Researcher: The target is a bacterial HMA (heavy-metal-associated) domain protein, and the site is a largely helical face with neighbouring loops. The binder is a nanobody.

Target sequence: MMVKKTFVISDMHCANCVMRLEGLEDDLPGIRYIQGSYHRQTLEVEFDETQLSEEQLRAAIARLGYTAQT

Starting nanobody: QVQLVESGGGLVQAGGSLRLSCAASGSNISTALMGWYRQAPGKERELVAAISRSGRTYYADSVKGRFTISRDNAKNTVYLQMNSLKPEDTAVYYCNFMDIRVPRSDAEKNQYWGKGTPVTVSS

Modelled complex:
């Protein structure tokens, strides 16, 4: 089942930040769509809940050095 | 330890084309987000184009429709096809290897740069 979530990441400040975070689609299973905006400081992710949990996605964001607000 | 060697730069008239190459050694580019940046005298280095491990591309607005980034993992090489060149494209072009699996806290451990290849576009 595909779920769409928008994460607020207030420490995403530049294009390089966006490219790093969007790169999660290459490391995590089940991501159909991922798009960041450092102007809005949001990361929009559409993912398959049977392959990837929101908790795993938040952990992956944190591992890269970013903080997604709850 | 990743080493990047750019080639293909030079002098070209406006409206012309160049193809830049960046040959990598010491690591496989298949693990990296690869990019081209440029720096003109007196200006900051700016992103020109990037390509993800899966082939997603990013372009600066000033080059969209004119430049195309591509990767050849078998040759461990990334390319920048530059068409419809303008004098404002004059800069030194740098290849970048970014290991996005390494946390952003230390750019020296998560990024590698080439020496650059100069491009001059005459009017």
């Amino acid at each position: 089942m595909m779920v769409k979530k928008t994460f607020v990441i207030s420490d995403m400040h530049c294009a390089n930040c966006v490219m790093r975070l969007e790169g999660l689609e290459d490391d995590l299973p089940g991501i159909r769509y991922i798009q960041g905006s450092y102007h809005r400081q949001t990361l929009e992710v559409e993912f398959d809940e049977t392959q990837l949990s929101e908790e795993q996605l938040r952990a992956a964001i944190a591992r890269l050095g970013y903080t997604a607000q709850t | 330890q990743v080493q990047l060697v750019e080639s293909g730069g030079g002098l070209v008239q406006a409206g012309g084309s160049l193809r830049l190459s960046c040959a990598a050694s010491g690591s496989n580019i298949s693990t990296a987000l690869m990019g081209w940046y440029r720096q003109a005298p007196g200006k900051e280095r700016e992103l020109v184009a990037a390509i993800s491990r899966s082939g997603r591309t990013y372009y600066a607005d000033s080059v969209k429709g004119r430049f195309t980034i591509s990767r050849d993992n078998a040759k461990n090489t990334v390319y920048l096809q530059m068409n419809s060149l303008k004098p404002e494209d004059t800069a030194v072009y740098y290849c970048n290897f970014m290991d996005i699996r390494v946390p952003r806290s230390d750019a020296e451990k998560n990024q590698y740069w080439g020496k650059g290849t100069p491009v001059t576009v005459s009017s």

Modeller: All structures and binding effects here are computed from modelled interfaces, not measured. Numbering runs sequentially along each chain, without an antibody scheme. The target offers hydrophobic Met19 beside Arg20, an acidic patch of Glu22, Glu25, Asp26 and Asp27, and a loop around Gly65. Each step swaps binder residues in the best design so far, the reference.

Researcher: Would swapping Ser54 to Arg in CDR2 improve, impair or maintain binding?

Modeller: It likely improves it. Serine makes a hydrogen bond to target Asp26. Arginine forms a salt bridge there, lies against Glu25 and hydrogen-bonds to its backbone. A long, positive side chain seems to suit this acidic patch. Arg54 joins the reference.

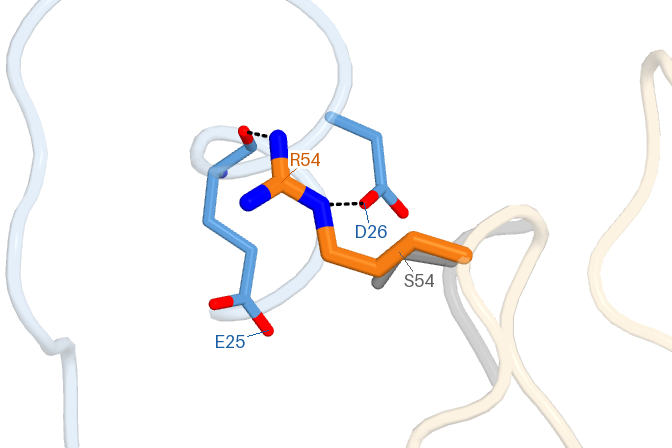
Ser54 to Arg near target Glu25 and Asp26, with the old side chain gray, the new one orange and target residues blue. Each close-up shows one of several predicted models, with close polar atoms joined by dashes; the text goes by what most predictions agree on, which may be fewer bonds.

Researcher: Does Tyr58 to Asn, also in CDR2, hurt or help?

Modeller: It is predicted to hurt badly. Tyrosine rests on target Met19 and hydrogen-bonds to Glu22. With the smaller asparagine, the binder has no reliable placement, so new contacts cannot be described. Tyr58 stays.

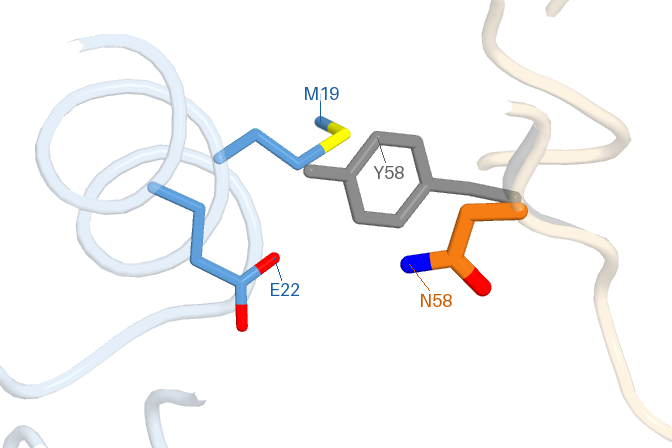
Tyr58 to Asn, overlaid on the reference pose, near target Met19 and Glu22.

Researcher: Does the Tyr58 to Trp variant lose affinity?

Modeller: Yes, the predicted loss is large. Tryptophan still meets target Met19 but drops the hydrogen bond to Glu22. Being aromatic is apparently not enough, and the larger ring may fit poorly. Tyrosine remains.

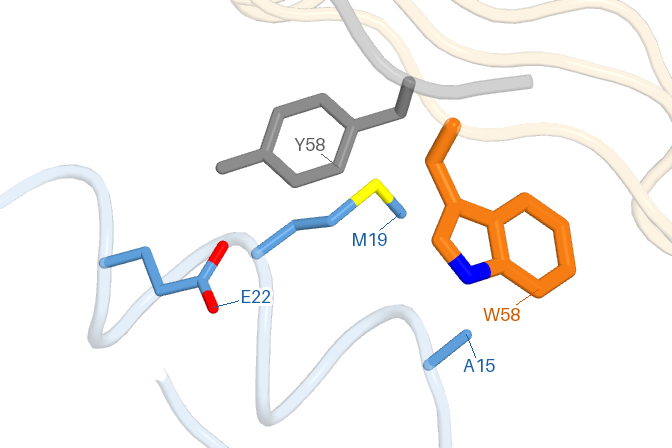
Tyr58 to Trp near target Ala15, Met19 and Glu22.

Researcher: What is the estimate for Arg53 to Tyr in CDR2?

Modeller: It likely impairs binding severely. Arginine bridges to target Asp26 and Asp27 and hydrogen-bonds to the Gly23 backbone. The variant's position on the target is uncertain, plausibly because neutral tyrosine cannot replace those charge pairs. Arg53 is retained.

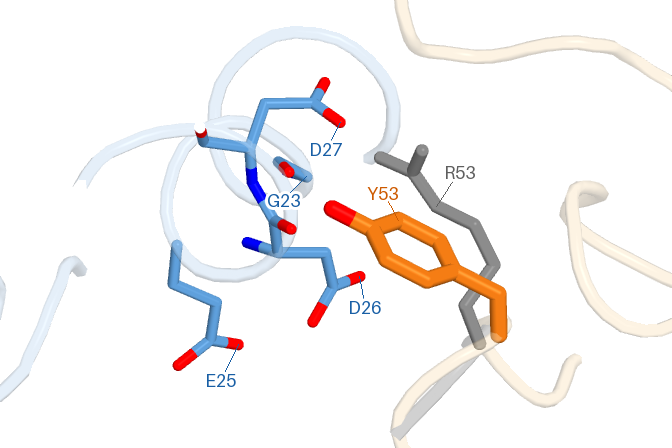
Arg53 to Tyr, overlaid on the reference pose, near target Gly23, Glu25, Asp26 and Asp27.

Researcher: Does Asp99 to Asn in CDR3 hurt or help?

Modeller: Neither, by prediction. Aspartate only grazes target Arg20. Asparagine hydrogen-bonds to it, but through the binder's backbone, which needs no particular side chain. The reference is unchanged.

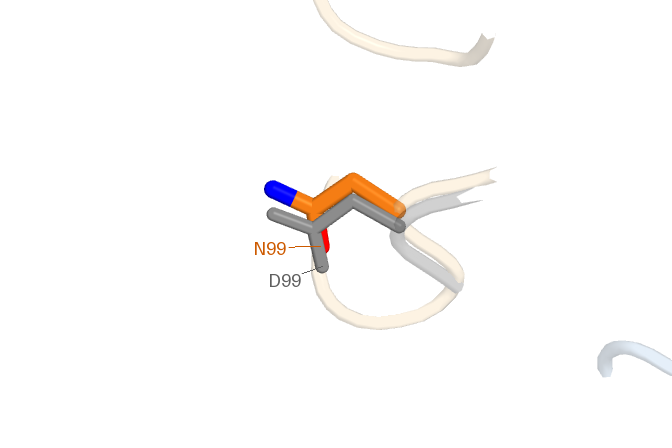
Asp99 to Asn, with no target residue close enough to draw.

Researcher: Does Pro103 to Phe in CDR3 cost affinity?

Modeller: No, predicted affinity is preserved. Proline brushes target Arg63 and Leu64, whereas phenylalanine sits against Leu64 and Gly65. Meanwhile, binder Met98 and Asn110 lose contacts with target Arg20, perhaps cancelling the gain. Pro103 stays.

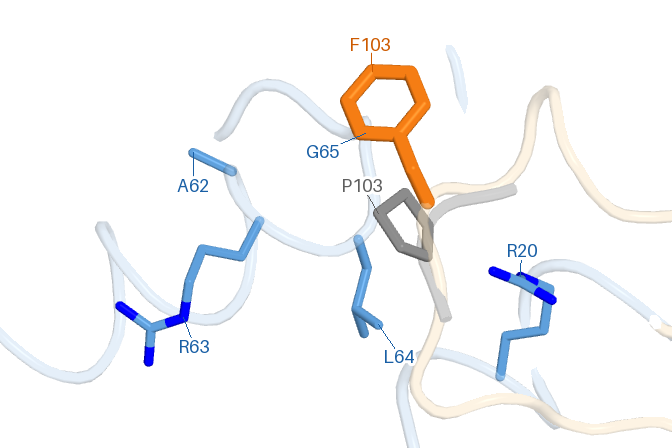
Pro103 to Phe near target Arg20 and Ala62 through Gly65.

Researcher: How would Leu33 to Ser in CDR1 affect binding?

Modeller: It likely impairs it greatly. Both residues touch target Met19, but small, polar serine offers less hydrophobic cover. Despite new contacts elsewhere, binder Leu47 leaves Met19, and binder Arg53 and Arg54 each lose a bond to the acidic patch. Leucine may help seat the whole interface, and it remains.

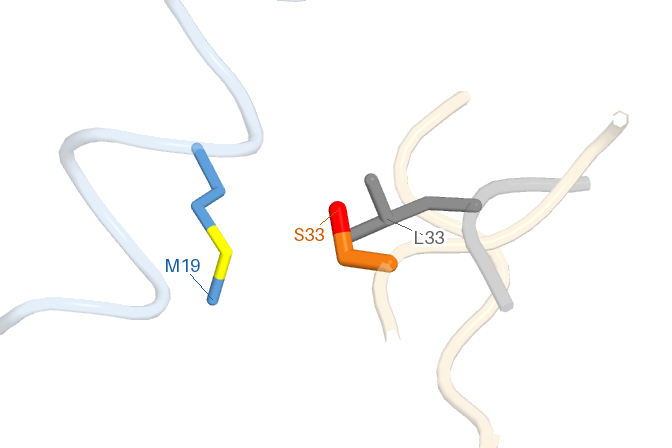
Leu33 to Ser beside target Met19.

Researcher: Does Ile100 to Pro in CDR3 hurt or help?

Modeller: It is predicted to help. Isoleucine lies against target Arg20 and Gly23, while proline only skims Arg20 and Leu64, so the contacts do not explain the gain. Proline restricts the backbone and might steady the loop. Pro100 enters the reference.

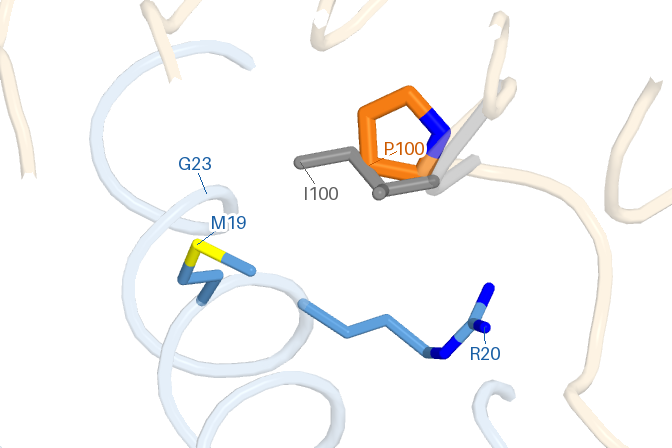
Ile100 to Pro near target Met19, Arg20 and Gly23.

Researcher: Is affinity lost with Pro100 to Arg plus Arg104 to Tyr, both in CDR3?

Modeller: Yes, predicted affinity falls steeply, and the binder shifts. Arg104 has a salt bridge to target Asp11 and contacts along Leu64 to Tyr66; tyrosine instead meets Arg20 and Asp27. The new Arg100 reaches target Gly23, Asp26 and Asp27, while binder Arg53 loses contacts with those same residues. The arginines may compete, though neither swap can be blamed alone. Both are dropped.

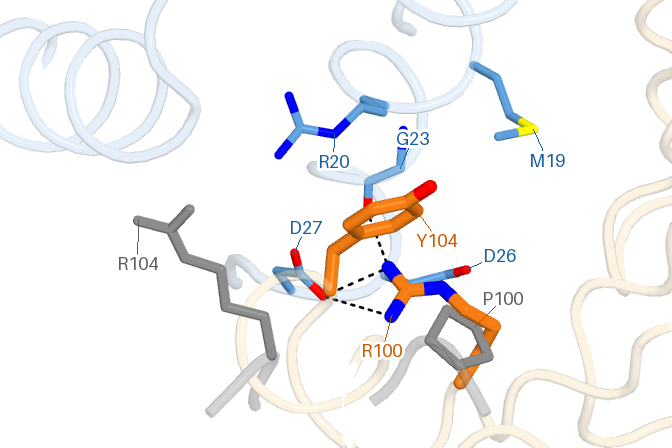
Pro100 to Arg and Arg104 to Tyr, with the old binder overlaid on the new pose, near target Met19, Arg20, Gly23, Asp26 and Asp27.

Researcher: What is the estimate for Ala50 to Phe in CDR2?

Modeller: It likely impairs binding sharply. Alanine touches target Met19, and phenylalanine adds Asn16. However, binder Leu47 loses target Met19, binder Tyr58 its bond to Glu22, and binder Arg104 its contact with Arg20. The rigid ring may crowd the interface. The swap is discarded.

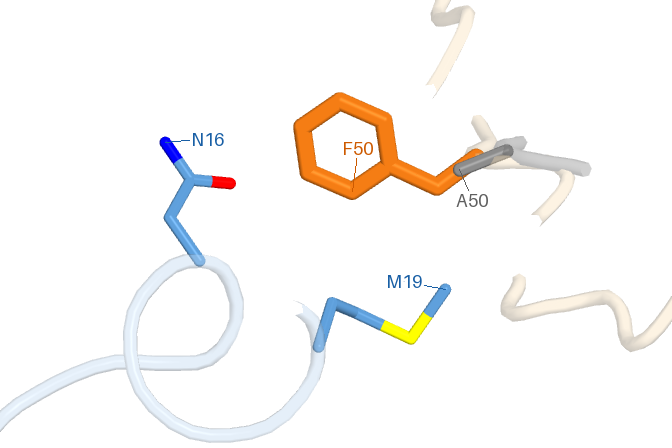
Ala50 to Phe near target Asn16 and Met19.

Researcher: Does Ala50 to Leu, together with Met98 to Gln in CDR3, hurt or help?

Modeller: The pair is predicted to help. Leucine extends alanine's contact with target Met19 to Ala15 and Asn16, perhaps fitting more easily than a ring. Glutamine hydrogen-bonds to target Arg20, where methionine only rests against it. Binder Tyr58 also trades target Met19 for Ala15. Credit cannot be divided between the swaps, and both join the reference.

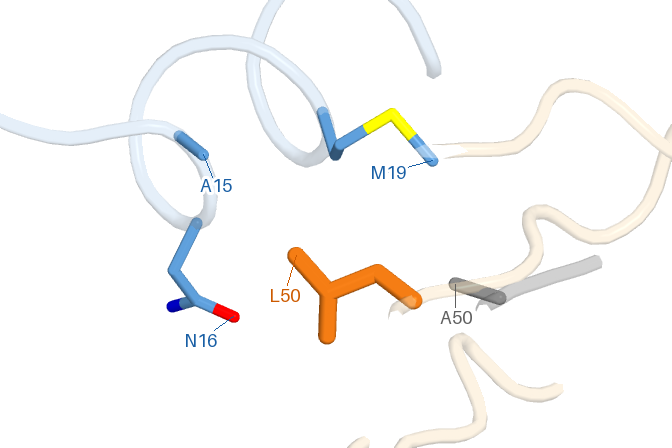
Ala50 to Leu near target Ala15, Asn16 and Met19.

Researcher: Do Asp99 to Trp and Pro103 to Trp together lose affinity?

Modeller: Yes, heavily, in the prediction. Asp99 now has a backbone hydrogen bond to target Arg20, whereas Trp99 makes no lasting contact. Trp103 keeps proline's contact with target Arg63 and adds Gly65. Two bulky rings may distort CDR3, but their effects are inseparable here. Neither is kept.

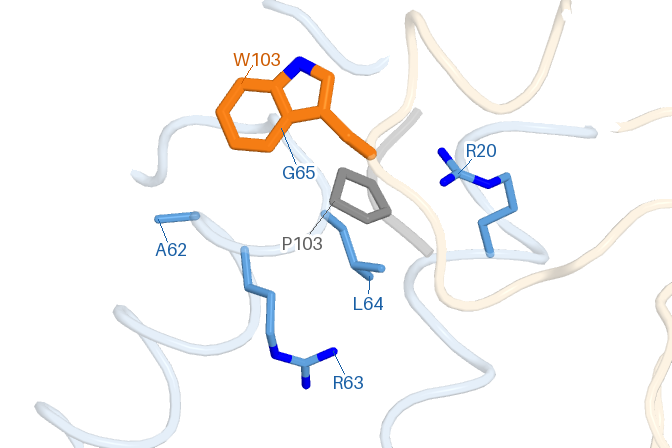
Pro103 to Trp near target Arg20 and Ala62 through Gly65.

Researcher: Would Tyr58 to Ile improve, impair or maintain binding?

Modeller: It likely impairs it. In this reference, tyrosine touches target Ala15 and hydrogen-bonds to Tyr38. Isoleucine touches Ala15 and Met19 without that bond, and binder Arg56 no longer lies against target Glu22. A branched side chain may substitute poorly for the flat ring. Tyr58 stays.

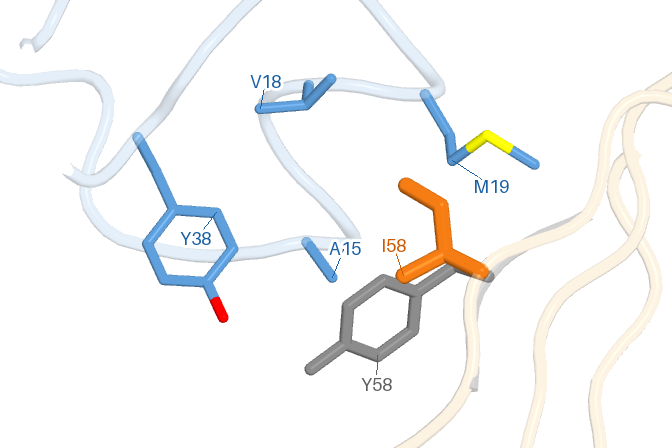
Tyr58 to Ile near target Ala15, Val18, Met19 and Tyr38.

Researcher: Does Arg104 to His hurt or help?

Modeller: Neither, according to the model. Histidine gives up arginine's bonds to target Asp11, including the salt bridge. It keeps the backbone pairing with Leu64, the hydrogen bond to Gly65 and contact with Tyr66, suggesting that this loop matters more than the charge pair. The reference keeps Arg104.

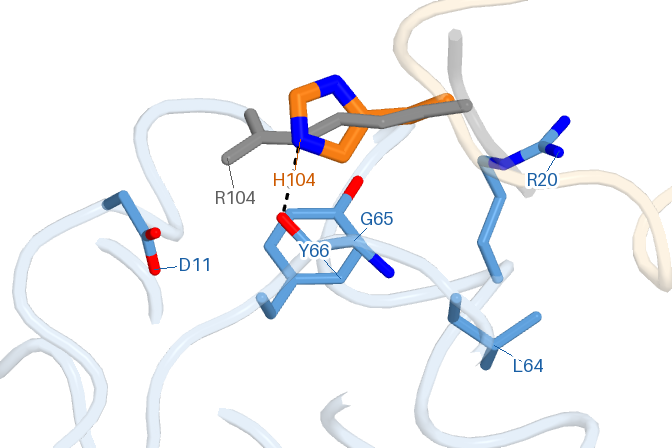
Arg104 to His near target Asp11, Arg20, Leu64, Gly65 and Tyr66.

Researcher: Is affinity lost with Tyr58 to Phe plus Arg101 to Ala in CDR3?

Modeller: No, it is expected to hold. Phenylalanine keeps target Ala15 but cannot hydrogen-bond to Tyr38. Arg101 lies against target Asp27 and bonds through its backbone to Arg63, whereas alanine only brushes Asp27 and Leu64. Unless the swaps offset each other, both the hydroxyl and this arginine look dispensable. The reference stands.

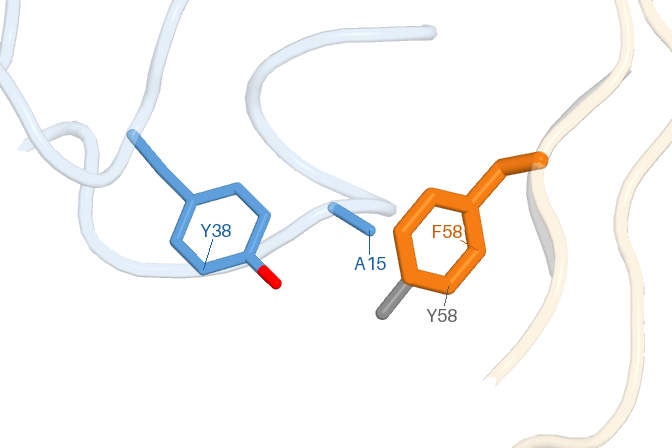
Tyr58 to Phe near target Ala15 and Tyr38.

Researcher: What is the estimate for Leu33 to Tyr?

Modeller: It likely impairs binding greatly. Tyrosine keeps leucine's contact with target Met19, hydrogen-bonds to its backbone and reaches Arg20, yet binder Arg53 no longer lies against target Asp26. Given serine's result, this position seems to need a medium-sized, nonpolar side chain. Leu33 stays.

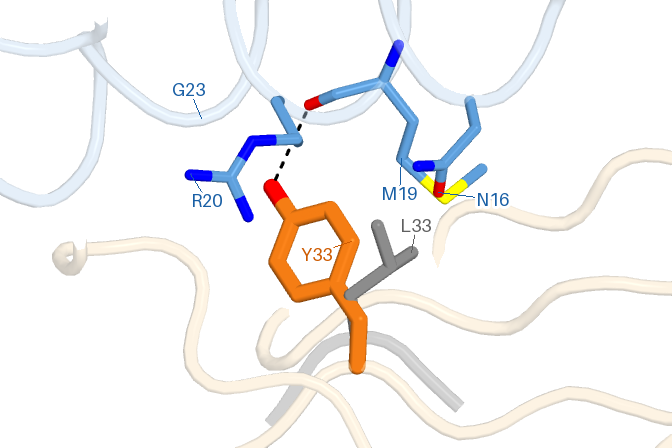
Leu33 to Tyr near target Asn16, Met19, Arg20 and Gly23.

Researcher: Which design comes out best overall?

Modeller: The one carrying Ala50 to Leu, Ser54 to Arg, Met98 to Gln and Ile100 to Pro. It is predicted to bind far better than the start, with a confidently modelled interface.

Final nanobody: QVQLVESGGGLVQAGGSLRLSCAASGSNISTALMGWYRQAPGKERELVALISRRGRTYYADSVKGRFTISRDNAKNTVYLQMNSLKPEDTAVYYCNFQDPRVPRSDAEKNQYWGKGTPVTVSS

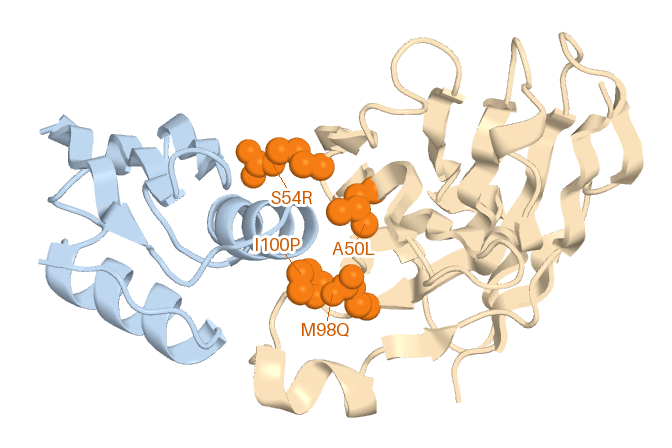
The final complex, with the target pale blue, the binder pale orange and side chains that differ from the start as orange spheres.

Researcher: What does this target want from a binder?

Modeller: The predictions favor arginines at binder positions 53 and 54 facing the acidic patch, alongside Arg56, which pairs with target Glu22 and Glu25 but is never varied. Around target Met19 and Ala15, they favor leucine at binder 33 and a tyrosine-sized ring at 58. Leucine at 50 is favored together with Gln98, which hydrogen-bonds to target Arg20. In CDR3, they favor proline at 100, and arginine or histidine at 104 against the target's Leu64 to Tyr66 loop.

They argue against removing the charge at binder 53, serine at 33, asparagine or isoleucine at 58, and excess bulk: Tyr33, Phe50, Trp58 or paired tryptophans in CDR3. A side chain that gains contacts can still lower predicted affinity when its neighbours lose theirs.